A lysine on a helix of the target, a DUF1292 domain-containing protein from unclassified Bacillota, met the starting antibody Fv through a salt bridge, a hydrogen bond and aromatic packing. All structures and effects here were computed rather than measured, with each outcome coming from a comparison of predicted interfaces.

Target sequence: MDTIVLDDGIEYAIVREDVINGTEYTLFANVNDNSKICFRKTVIEDGEEYYIGLDSDKEFDLVSAHFTKSLLKEIDK

Starting Fv: VH: QVQLVETGGGLVQPGGSLRLSCEASEITLSNSYMTWVRQAPGKGLEWVSLINLNDRTSLSDSLKGRFTVSRDNSKNTMNLEMNSLRAGDTAVYYCARGWFLLNLENVVWGQGTTVTVSS VL: AIQLTQSPSSLSASVGDRVTITCQATHDEYSFLNWYQQKPGKAPKLLIYDADHLQTGVPSRFSGSGFGTTFTFTISSLQPEDIATYFCHQLGIRSSIFGPGTKVEIK

A model of the two together, with the target as the first chain:
């Protein structure tokens, strides 16, 4: 299980990674409470990768819908 | 058992206001996709509003400015504030917990509360 | 506003018949096309979500298919308890739209 500690000091499991409209997004779940999730997107600054938060409600809704459909496809298998 | 219960319906005069509440048991409404749907007598289902996982709201275009939806996490409730009510708002109002992201479990509907707008 | 259509608006069939209902929806790759059953005086009941996923506890005689704009709901062998109105439902990012419904009766 791949995990990471984000800038809030909390340990998250990496649940899904995908590219949506040219941007890489990651779905995280709190390892101590998997109902608590967050999204980050990857940006590159000065050759370094960073996770940053989503910019808008529309971005959140699109990313949420994308990962929901991805998870549903996996349940079917 | 997971249940949703709507309250606050009743008889109101045109131009009046009502506040509907949806209370959940055995599930937490925070981090849930929630919706209000109404059904006029003898008519089909009409979406009213939703709250997404990040507490963002959306309302049907025809109801913007008159209705407001909110969530109270401390009471585990979702509320629908209805203002400037018209005869066309007469309906049974349902709340529902949708499936979205990590809520891939069963969709849950309440039994509805009746709003009647009549003089 | 965008509307869903359903056909037929009503139908009458015998017990054991195969029943098919069609829904025309807006193309939206991030939307979910669902099917609901509603009996008089009752809340709607979700049967099928995201075109072809059977909801937990729903009998296997119910199924769905389709993608894009045309979706089909099927009851493989109609039972007396299936008398109801059936609605398609397009759940989008910021909206939720129901079809006009199809009333199903037993001959």
């Amino acid at each position: 299980m791949d995990t990471i500690v984000l800038d809030d000091g909390i340990e998250y499991a990496i649940v899904r990674e995908d590219v949506i409209n040219g941007t890489e997004y990651t779905l995280f779940a709190n390892v101590n409470d998997n109902s608590k999730i967050c999204f980050r997107k990857t940006v590159i600054e000065d050759g370094e990768e960073y996770y940053i938060g989503l910019d808008s409600d529309k971005e959140f809704d699109l990313v949420s819908a994308h990962f929901t459909k991805s998870l549903l496809k996996e349940i079917d298998k | 058992q997971v249940q949703l219960v709507e309250t606050g319906g009743g008889l109101v005069q045109p131009g009046g206001s009502l506040r509907l509440s949806c209370e959940a048991s055995e599930i937490t409404l925070s981090n849930s996709y929630m919706t209000w749907v109404r059904q006029a007598p003898g008519k089909g289902l009409e979406w009213v509003s939703l709250i997404n996982l990040n507490d963002r709201t959306s309302l049907s275009d025809s109801l913007k400015g008159r209705f407001t939806v909110s969530r109270d996490n401390s009471k585990n409730t979702m509320n629908l504030e209805m203002n400037s009510l018209r005869a066309g708002d007469t309906a049974v109002y349902y709340c529902a917990r949708g499936w979205f992201l990590l809520n891939l479990e069963n969709v849950v509907w309440g039994q509805g509360t009746t709003v009647t707008v009549s003089s | 506003a965008i509307q869903l259509t359903q056909s037929p608006s009503s139908l009458s069939a015998s017990v054991g018949d195969r029943v098919t209902i069609t829904c025309q929806a807006t193309h939206d790759e991030y939307s979910f096309l669902n099917w609901y059953q509603q009996k008089p005086g009752k809340a709607p009941k979700l049967l099928i979500y995201d075109a072809d996923h059977l909801q937990t506890g729903v009998p296997s005689r119910f199924s769905g298919s389709g993608f894009g704009t045309t979706f089909t709901f099927t009851i493989s062998s109609l039972q007396p308890e299936d008398i109801a109105t059936y609605f398609c439902h397009q759940l989008g990012i910021r909206s939720s739209i129901f079809g006009p419904g199809t009333k199903v009766e037993i001959k």

That lysine, Lys69, faced VL, while the third VH loop lay against target Ile37, Phe39 and Phe67. Numbering is sequential along each chain, and antibody residues carry a VH or VL label.

## Round 1: VL I93P

VL I93P was predicted to boost binding and became the working design. In CDR-L3, isoleucine had touched target Asp61 and Leu62, whereas proline kept only Asp61. Elsewhere, VH Arg56 reached target Phe60, VH Leu104 gained target Leu71 and Ile75, and VL Asp52 no longer sat near the like-charged target Asp76. A stiffer loop may have seated the whole Fv better.

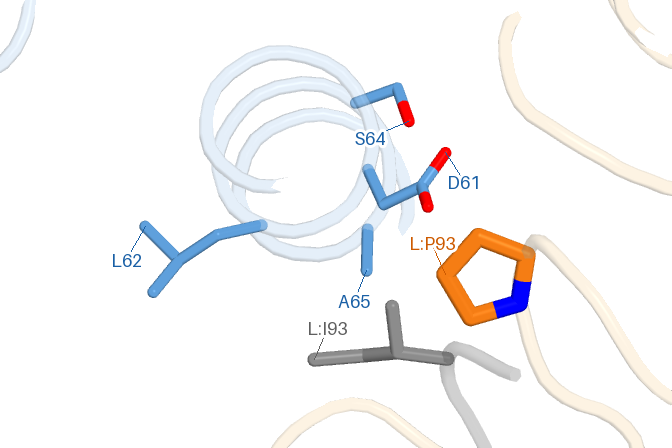
VL I93P, with the old side chain gray, the new one orange, and target Asp61, Leu62, Ser64 and Ala65 blue. Throughout, dashed lines are the polar contacts of just the one model drawn; only those that persist from model to model count as bonds in the text.

## Round 2: VL F32N

VL F32N had a strongly negative predicted effect. The CDR-L1 ring had rested on target Thr68 and Lys69, and with asparagine the complex could not be modelled reliably. A small amide probably cannot replace a broad nonpolar face against the lysine's carbon chain.

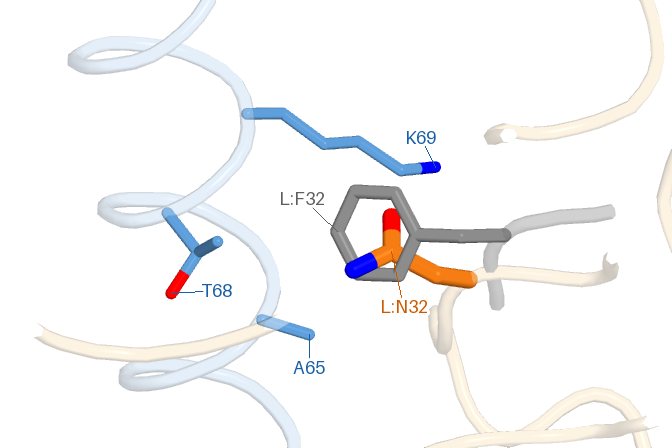
VL F32N beside target Ala65, Thr68 and Lys69.

## Round 3: VL D50L

With VL D50L, the Fv was predicted to bind far worse. This CDR-L2 aspartate had formed the salt bridge to target Lys69, and the variant had no dependable binding mode. Leucine presumably left the lysine's charge without a partner.

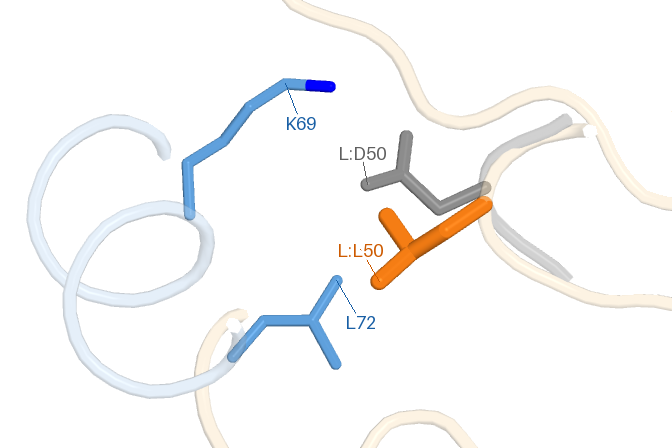
VL D50L laid onto the earlier design's pose, near target Lys69 and Leu72.

## Round 4: VL R94Y

VL R94Y underperformed in silico. The arginine in CDR-L3 had both lain against target Asp61 and paired with its charge. The variant's placement was uncertain, but neutral tyrosine cannot make that salt bridge, which is a likely cause.

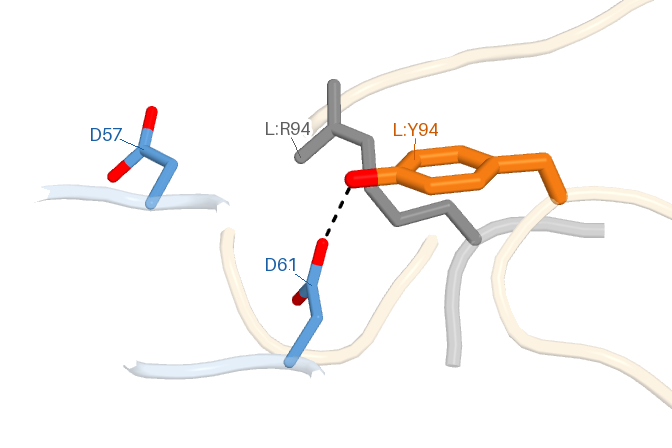
VL R94Y with target Asp57 and Asp61.

## Round 5: VL D50W

VL D50W was predicted to diminish binding sharply. The charge partner of target Lys69 was removed again, and no trustworthy pose emerged. Since leucine and tryptophan both fared badly, the missing carboxylate is the simplest explanation, although bulk may have contributed.

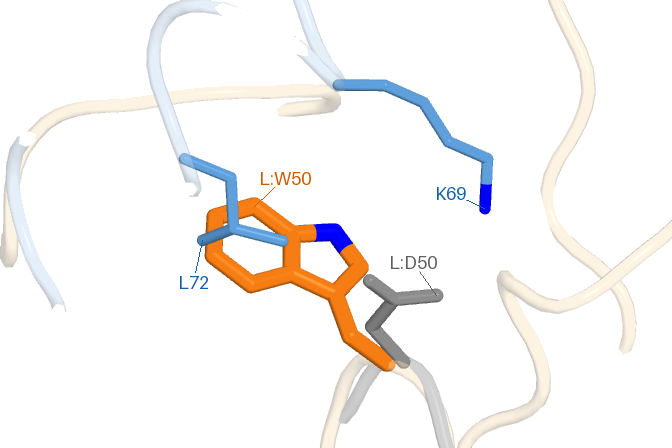
VL D50W superimposed on the earlier design's pose, with target Lys69 and Leu72.

## Round 6: VH F100L

For VH F100L, the predicted effect was negative. The CDR-H3 phenylalanine had covered target Ser64 and Ala65, while leucine made no consistent contact. VH Leu101 picked up target Ser64, but VH Asn31 lost its hydrogen bond to the backbone of target Ser35. The cost may therefore have involved shifts beyond the mutated residue.

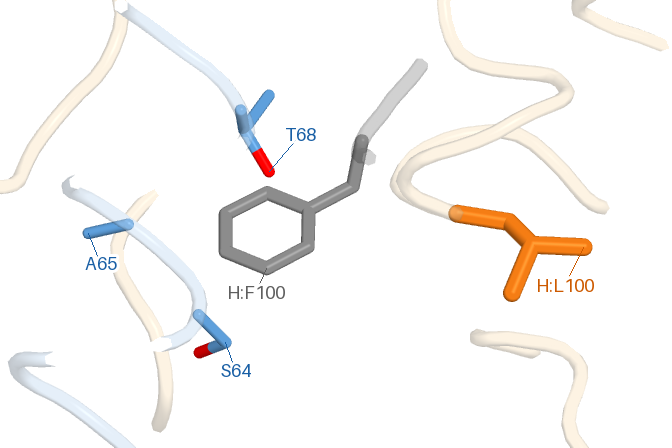
VH F100L near target Ser64, Ala65 and Thr68.

## Round 7: VL Y30W

The VL Y30W variant was predicted to bind worse. Tryptophan in CDR-L1 touched target Leu62 and Ala65 just as tyrosine had, and VH Leu101 added target Ser64. The larger ring found no new partner, and the contacts do not explain the decline.

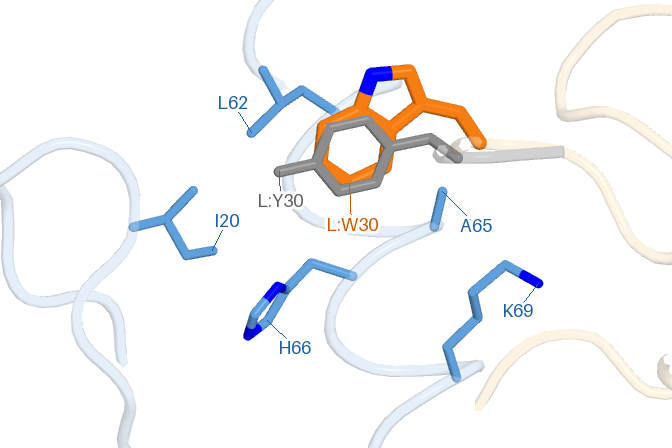
VL Y30W among target residues including Leu62, Ala65 and His66.

## Round 8: VL E29D

VL E29D left predicted binding essentially unchanged and was not kept. Both acids only grazed target Lys69 from CDR-L1. Several VH contacts were traded, with VH Asn31 gaining a hydrogen bond to target Ser35 and VH Leu101 losing target Phe67, among others. A shorter side chain with the same charge seemed tolerable at this edge.

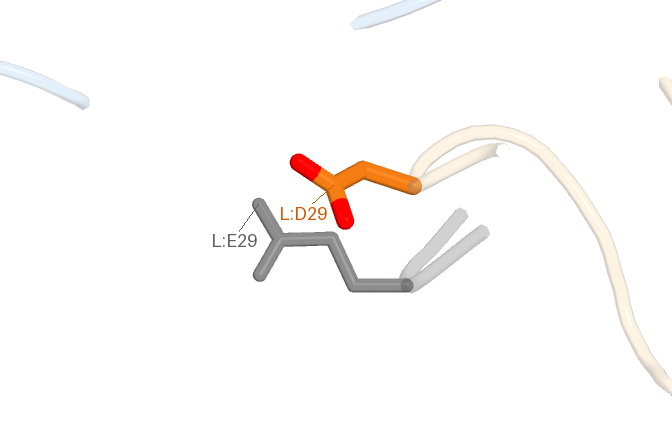
VL E29D, with no target residue close enough to be drawn.

## Round 9: VL F32G

VL F32G underperformed badly in silico. Glycine left no side chain to cover target Thr68 and Lys69, and the Fv could not be placed with confidence. Together with the asparagine result, this suggests that the ring's packing mattered.

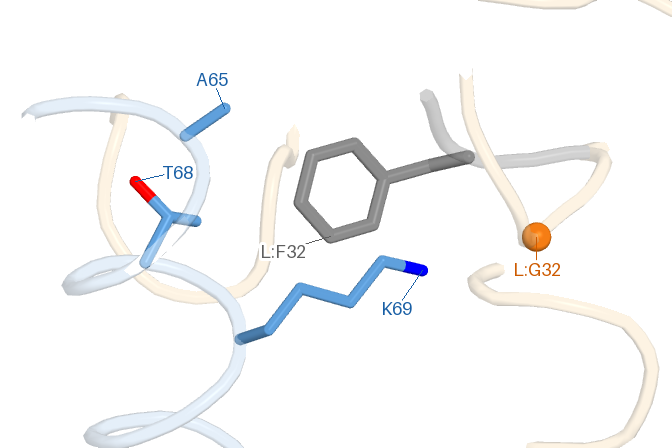
VL F32G laid onto the earlier design's pose, beside target Ala65, Thr68 and Lys69.

## Round 10: VH L101W

VH L101W was predicted to diminish binding. This CDR-H3 leucine had nestled among target Ile37, Phe39 and Phe67, with a backbone hydrogen bond to Thr68. Tryptophan gave no reliable pose. It is also hydrophobic, so the trouble was probably its size or shape in a patch that suited leucine.

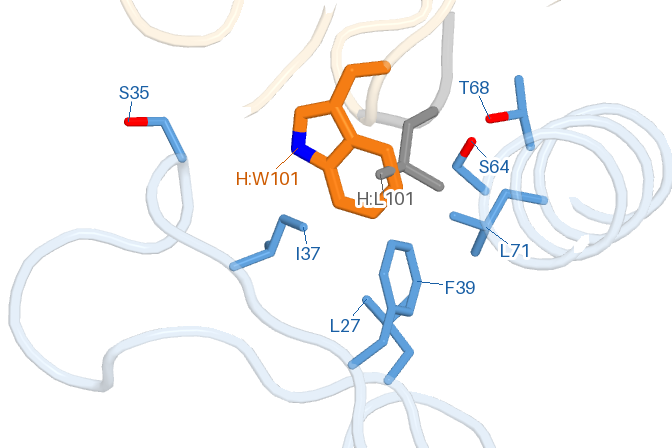
VH L101W among target residues including Leu27, Ile37, Phe39 and Thr68.

## Round 11: VH R56L

The VH R56L mutation was about neutral in silico, so arginine stayed. From CDR-H2, it had touched target Phe60 and held Asp57 through packing, a salt bridge and a hydrogen bond to its backbone. Leucine retained only the Asp57 packing. Meanwhile, VH Leu101 gained target Thr68 and VH Leu104 lost target Ile75. This salt bridge apparently added little, as can happen when water competes for charged groups.

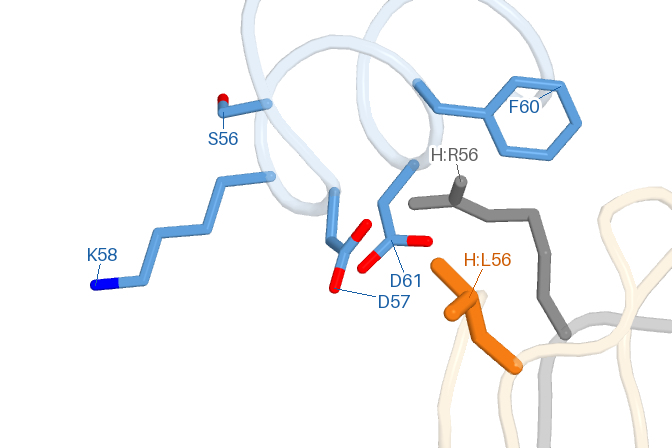
VH R56L near target Asp57, Phe60 and Asp61.

## Round 12: VH L104Q

With VH L104Q, the predicted effect was negative. The CDR-H3 leucine had lain along target Leu71, Leu72 and Ile75, a nonpolar stretch of helix. The variant's pose was unresolved, but a polar amide would plausibly suit that surface poorly, since those side chains offer no hydrogen bonds.

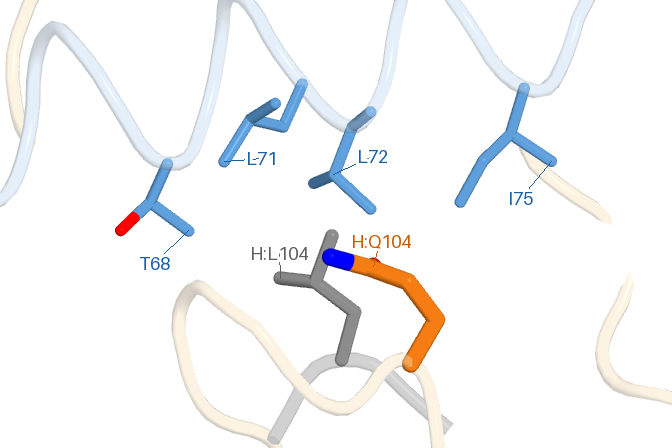
VH L104Q with target Thr68, Leu71, Leu72 and Ile75.

## Round 13: VH F100N

VH F100N outperformed the working design in silico and was carried forward alongside VL I93P. Asparagine gave up the ring's contacts with target Ser64 and Ala65 and formed no lasting ones itself. New packing appeared between VH Asn31 and target Ile37, VH Leu101 and target Thr68, and VL Asp50 and target Lys69. The backbone hydrogen bond to target Thr68 disappeared, as did some packing on target Phe60 and Asp61.

Leucine had also lost the ring's contacts yet fared worse, so removing the ring cannot be the whole explanation. Asparagine may have favored a different loop shape.

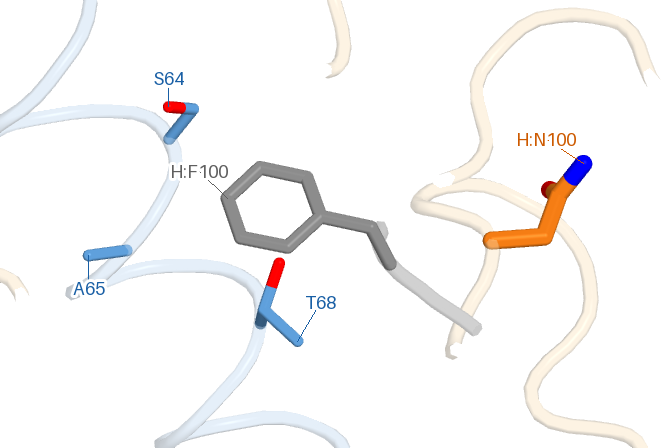
VH F100N near target Ser64, Ala65 and Thr68.

## Round 14: VL Y49T

VL Y49T was predicted to bind better and joined the working design. The framework tyrosine had leaned on target Leu72, which threonine hardly reached. VL His53 now packed against that leucine, while VH Trp99 lost it. VH Asn54 gained a hydrogen bond to target Asp57, although VL Asp52 again approached target Asp76. The smaller side chain perhaps gave its neighbors room to settle.

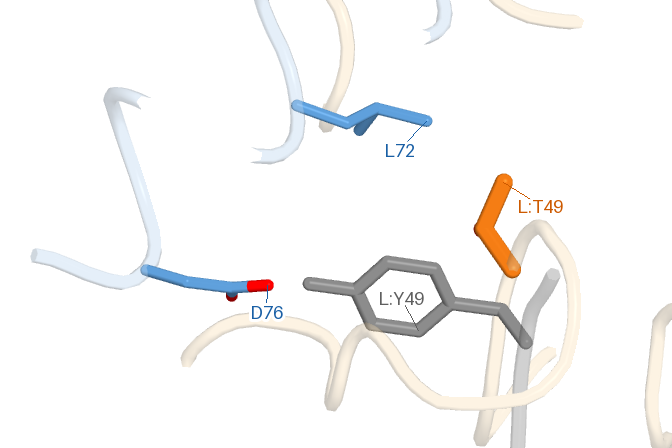
VL Y49T beside target Leu72 and Asp76.

## Round 15: VH L53E

VH L53E was predicted to bind much worse. Glutamate preserved this CDR-H2 position's contact with target Phe60 and even added a hydrogen bond to target Ser64. The cost of partly burying a charge against an aromatic ring likely outweighed the new bond.

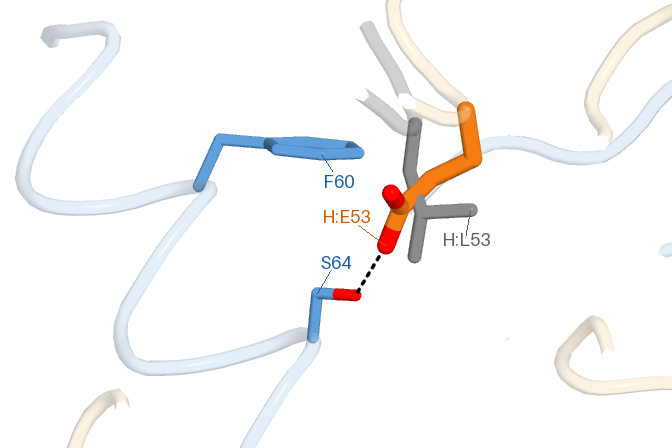
VH L53E with target Phe60 and Ser64.

## Round 16: VL Y30L

VL Y30L made no appreciable difference in silico and was not adopted. Tyrosine by now touched target Lys58, Asp61 and Leu62. Leucine kept the latter two, while VL Glu29 lost target Leu62. An aromatic ring thus seemed unnecessary here, and the earlier tryptophan may have been too large.

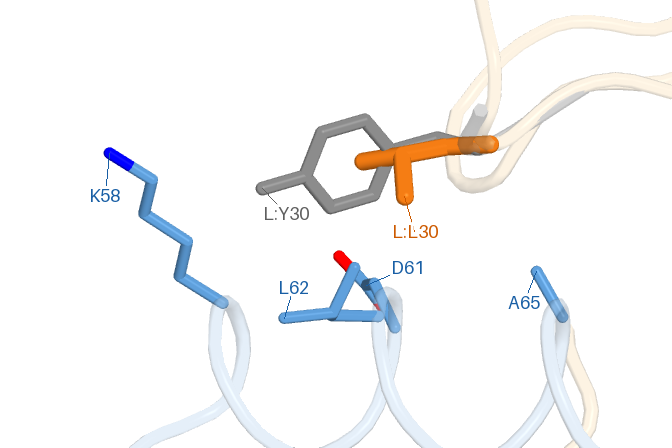
VL Y30L near target Lys58, Asp61, Leu62 and Ala65.

## Round 17: VL E29L

For VL E29L, the predicted effect was strongly negative. Glutamate had been resting against target Leu62, and the variant produced no convincing pose. That modest contact does not explain so large a loss. Because aspartate had been tolerated earlier, charge or polarity may have supported the loop.

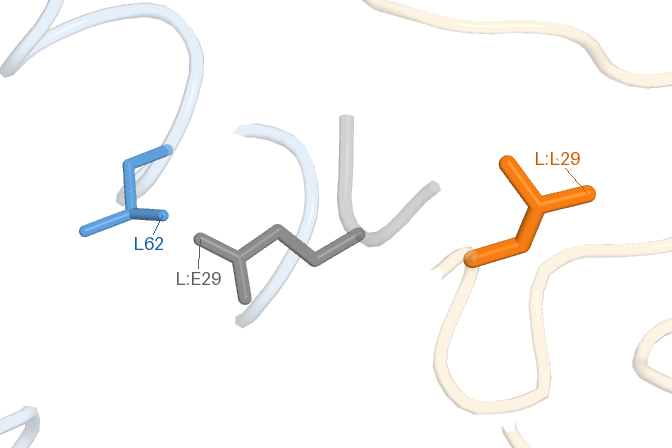
VL E29L next to target Leu62.

## Round 18: VH N54E

VH N54E underperformed the working design in silico. The CDR-H2 asparagine had hydrogen-bonded to target Asp57 while touching Phe60. Glutamate kept the ring contact but lost the bond and brought a negative charge near target Asp57 and Asp61, making repulsion the likely cause. VH Leu101 also lost target Ile37.

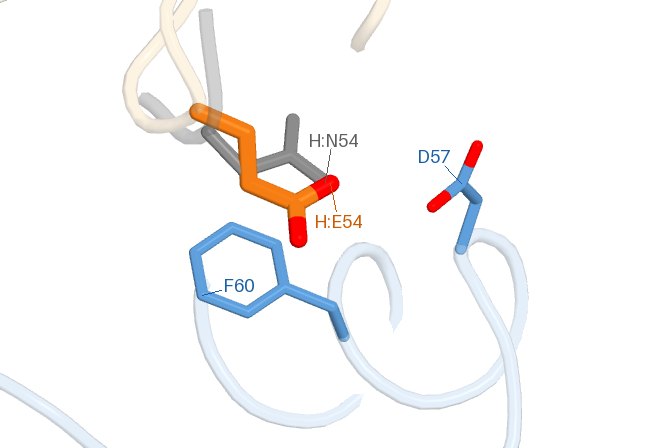
VH N54E with target Asp57 and Phe60.

## What the predictions favor

The best design combined VL I93P, VH F100N and VL Y49T. It was predicted to bind far better than the starting Fv, with moderate confidence in its modelled interface.

Final Fv: VH: QVQLVETGGGLVQPGGSLRLSCEASEITLSNSYMTWVRQAPGKGLEWVSLINLNDRTSLSDSLKGRFTVSRDNSKNTMNLEMNSLRAGDTAVYYCARGWNLLNLENVVWGQGTTVTVSS VL: AIQLTQSPSSLSASVGDRVTITCQATHDEYSFLNWYQQKPGKAPKLLITDADHLQTGVPSRFSGSGFGTTFTFTISSLQPEDIATYFCHQLGPRSSIFGPGTKVEIK

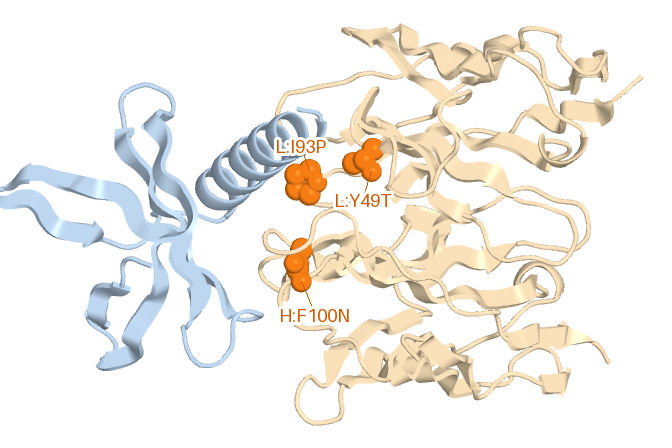
The whole final complex, with the target pale blue, the Fv pale orange and the mutated side chains as orange spheres.

The predictions favor aliphatic side chains on the target's hydrophobic face: VH Leu101 against Ile37, Phe39 and Phe67, and VH Leu104 against Leu71, Leu72 and Ile75. VH Leu102 extended this patch but was never varied. Target Lys69 appears to want both an acid at VL 50 and a ring at VL 32. Around target Phe60 and its acidic neighbors, the preferred residues are nonpolar at VH 53, neutral and polar at VH 54, and positive at VL 94.

In supporting positions, the predictions favor proline at VL 93, asparagine at VH 100, threonine at VL 49 and an acid at VL 29, while VH 56 and VL 30 tolerate leucine. They argue against tryptophan at VH 101 or VL 30, glutamine at VH 104, glutamate at VH 53 or VH 54, and removing either the acid or the ring beside target Lys69.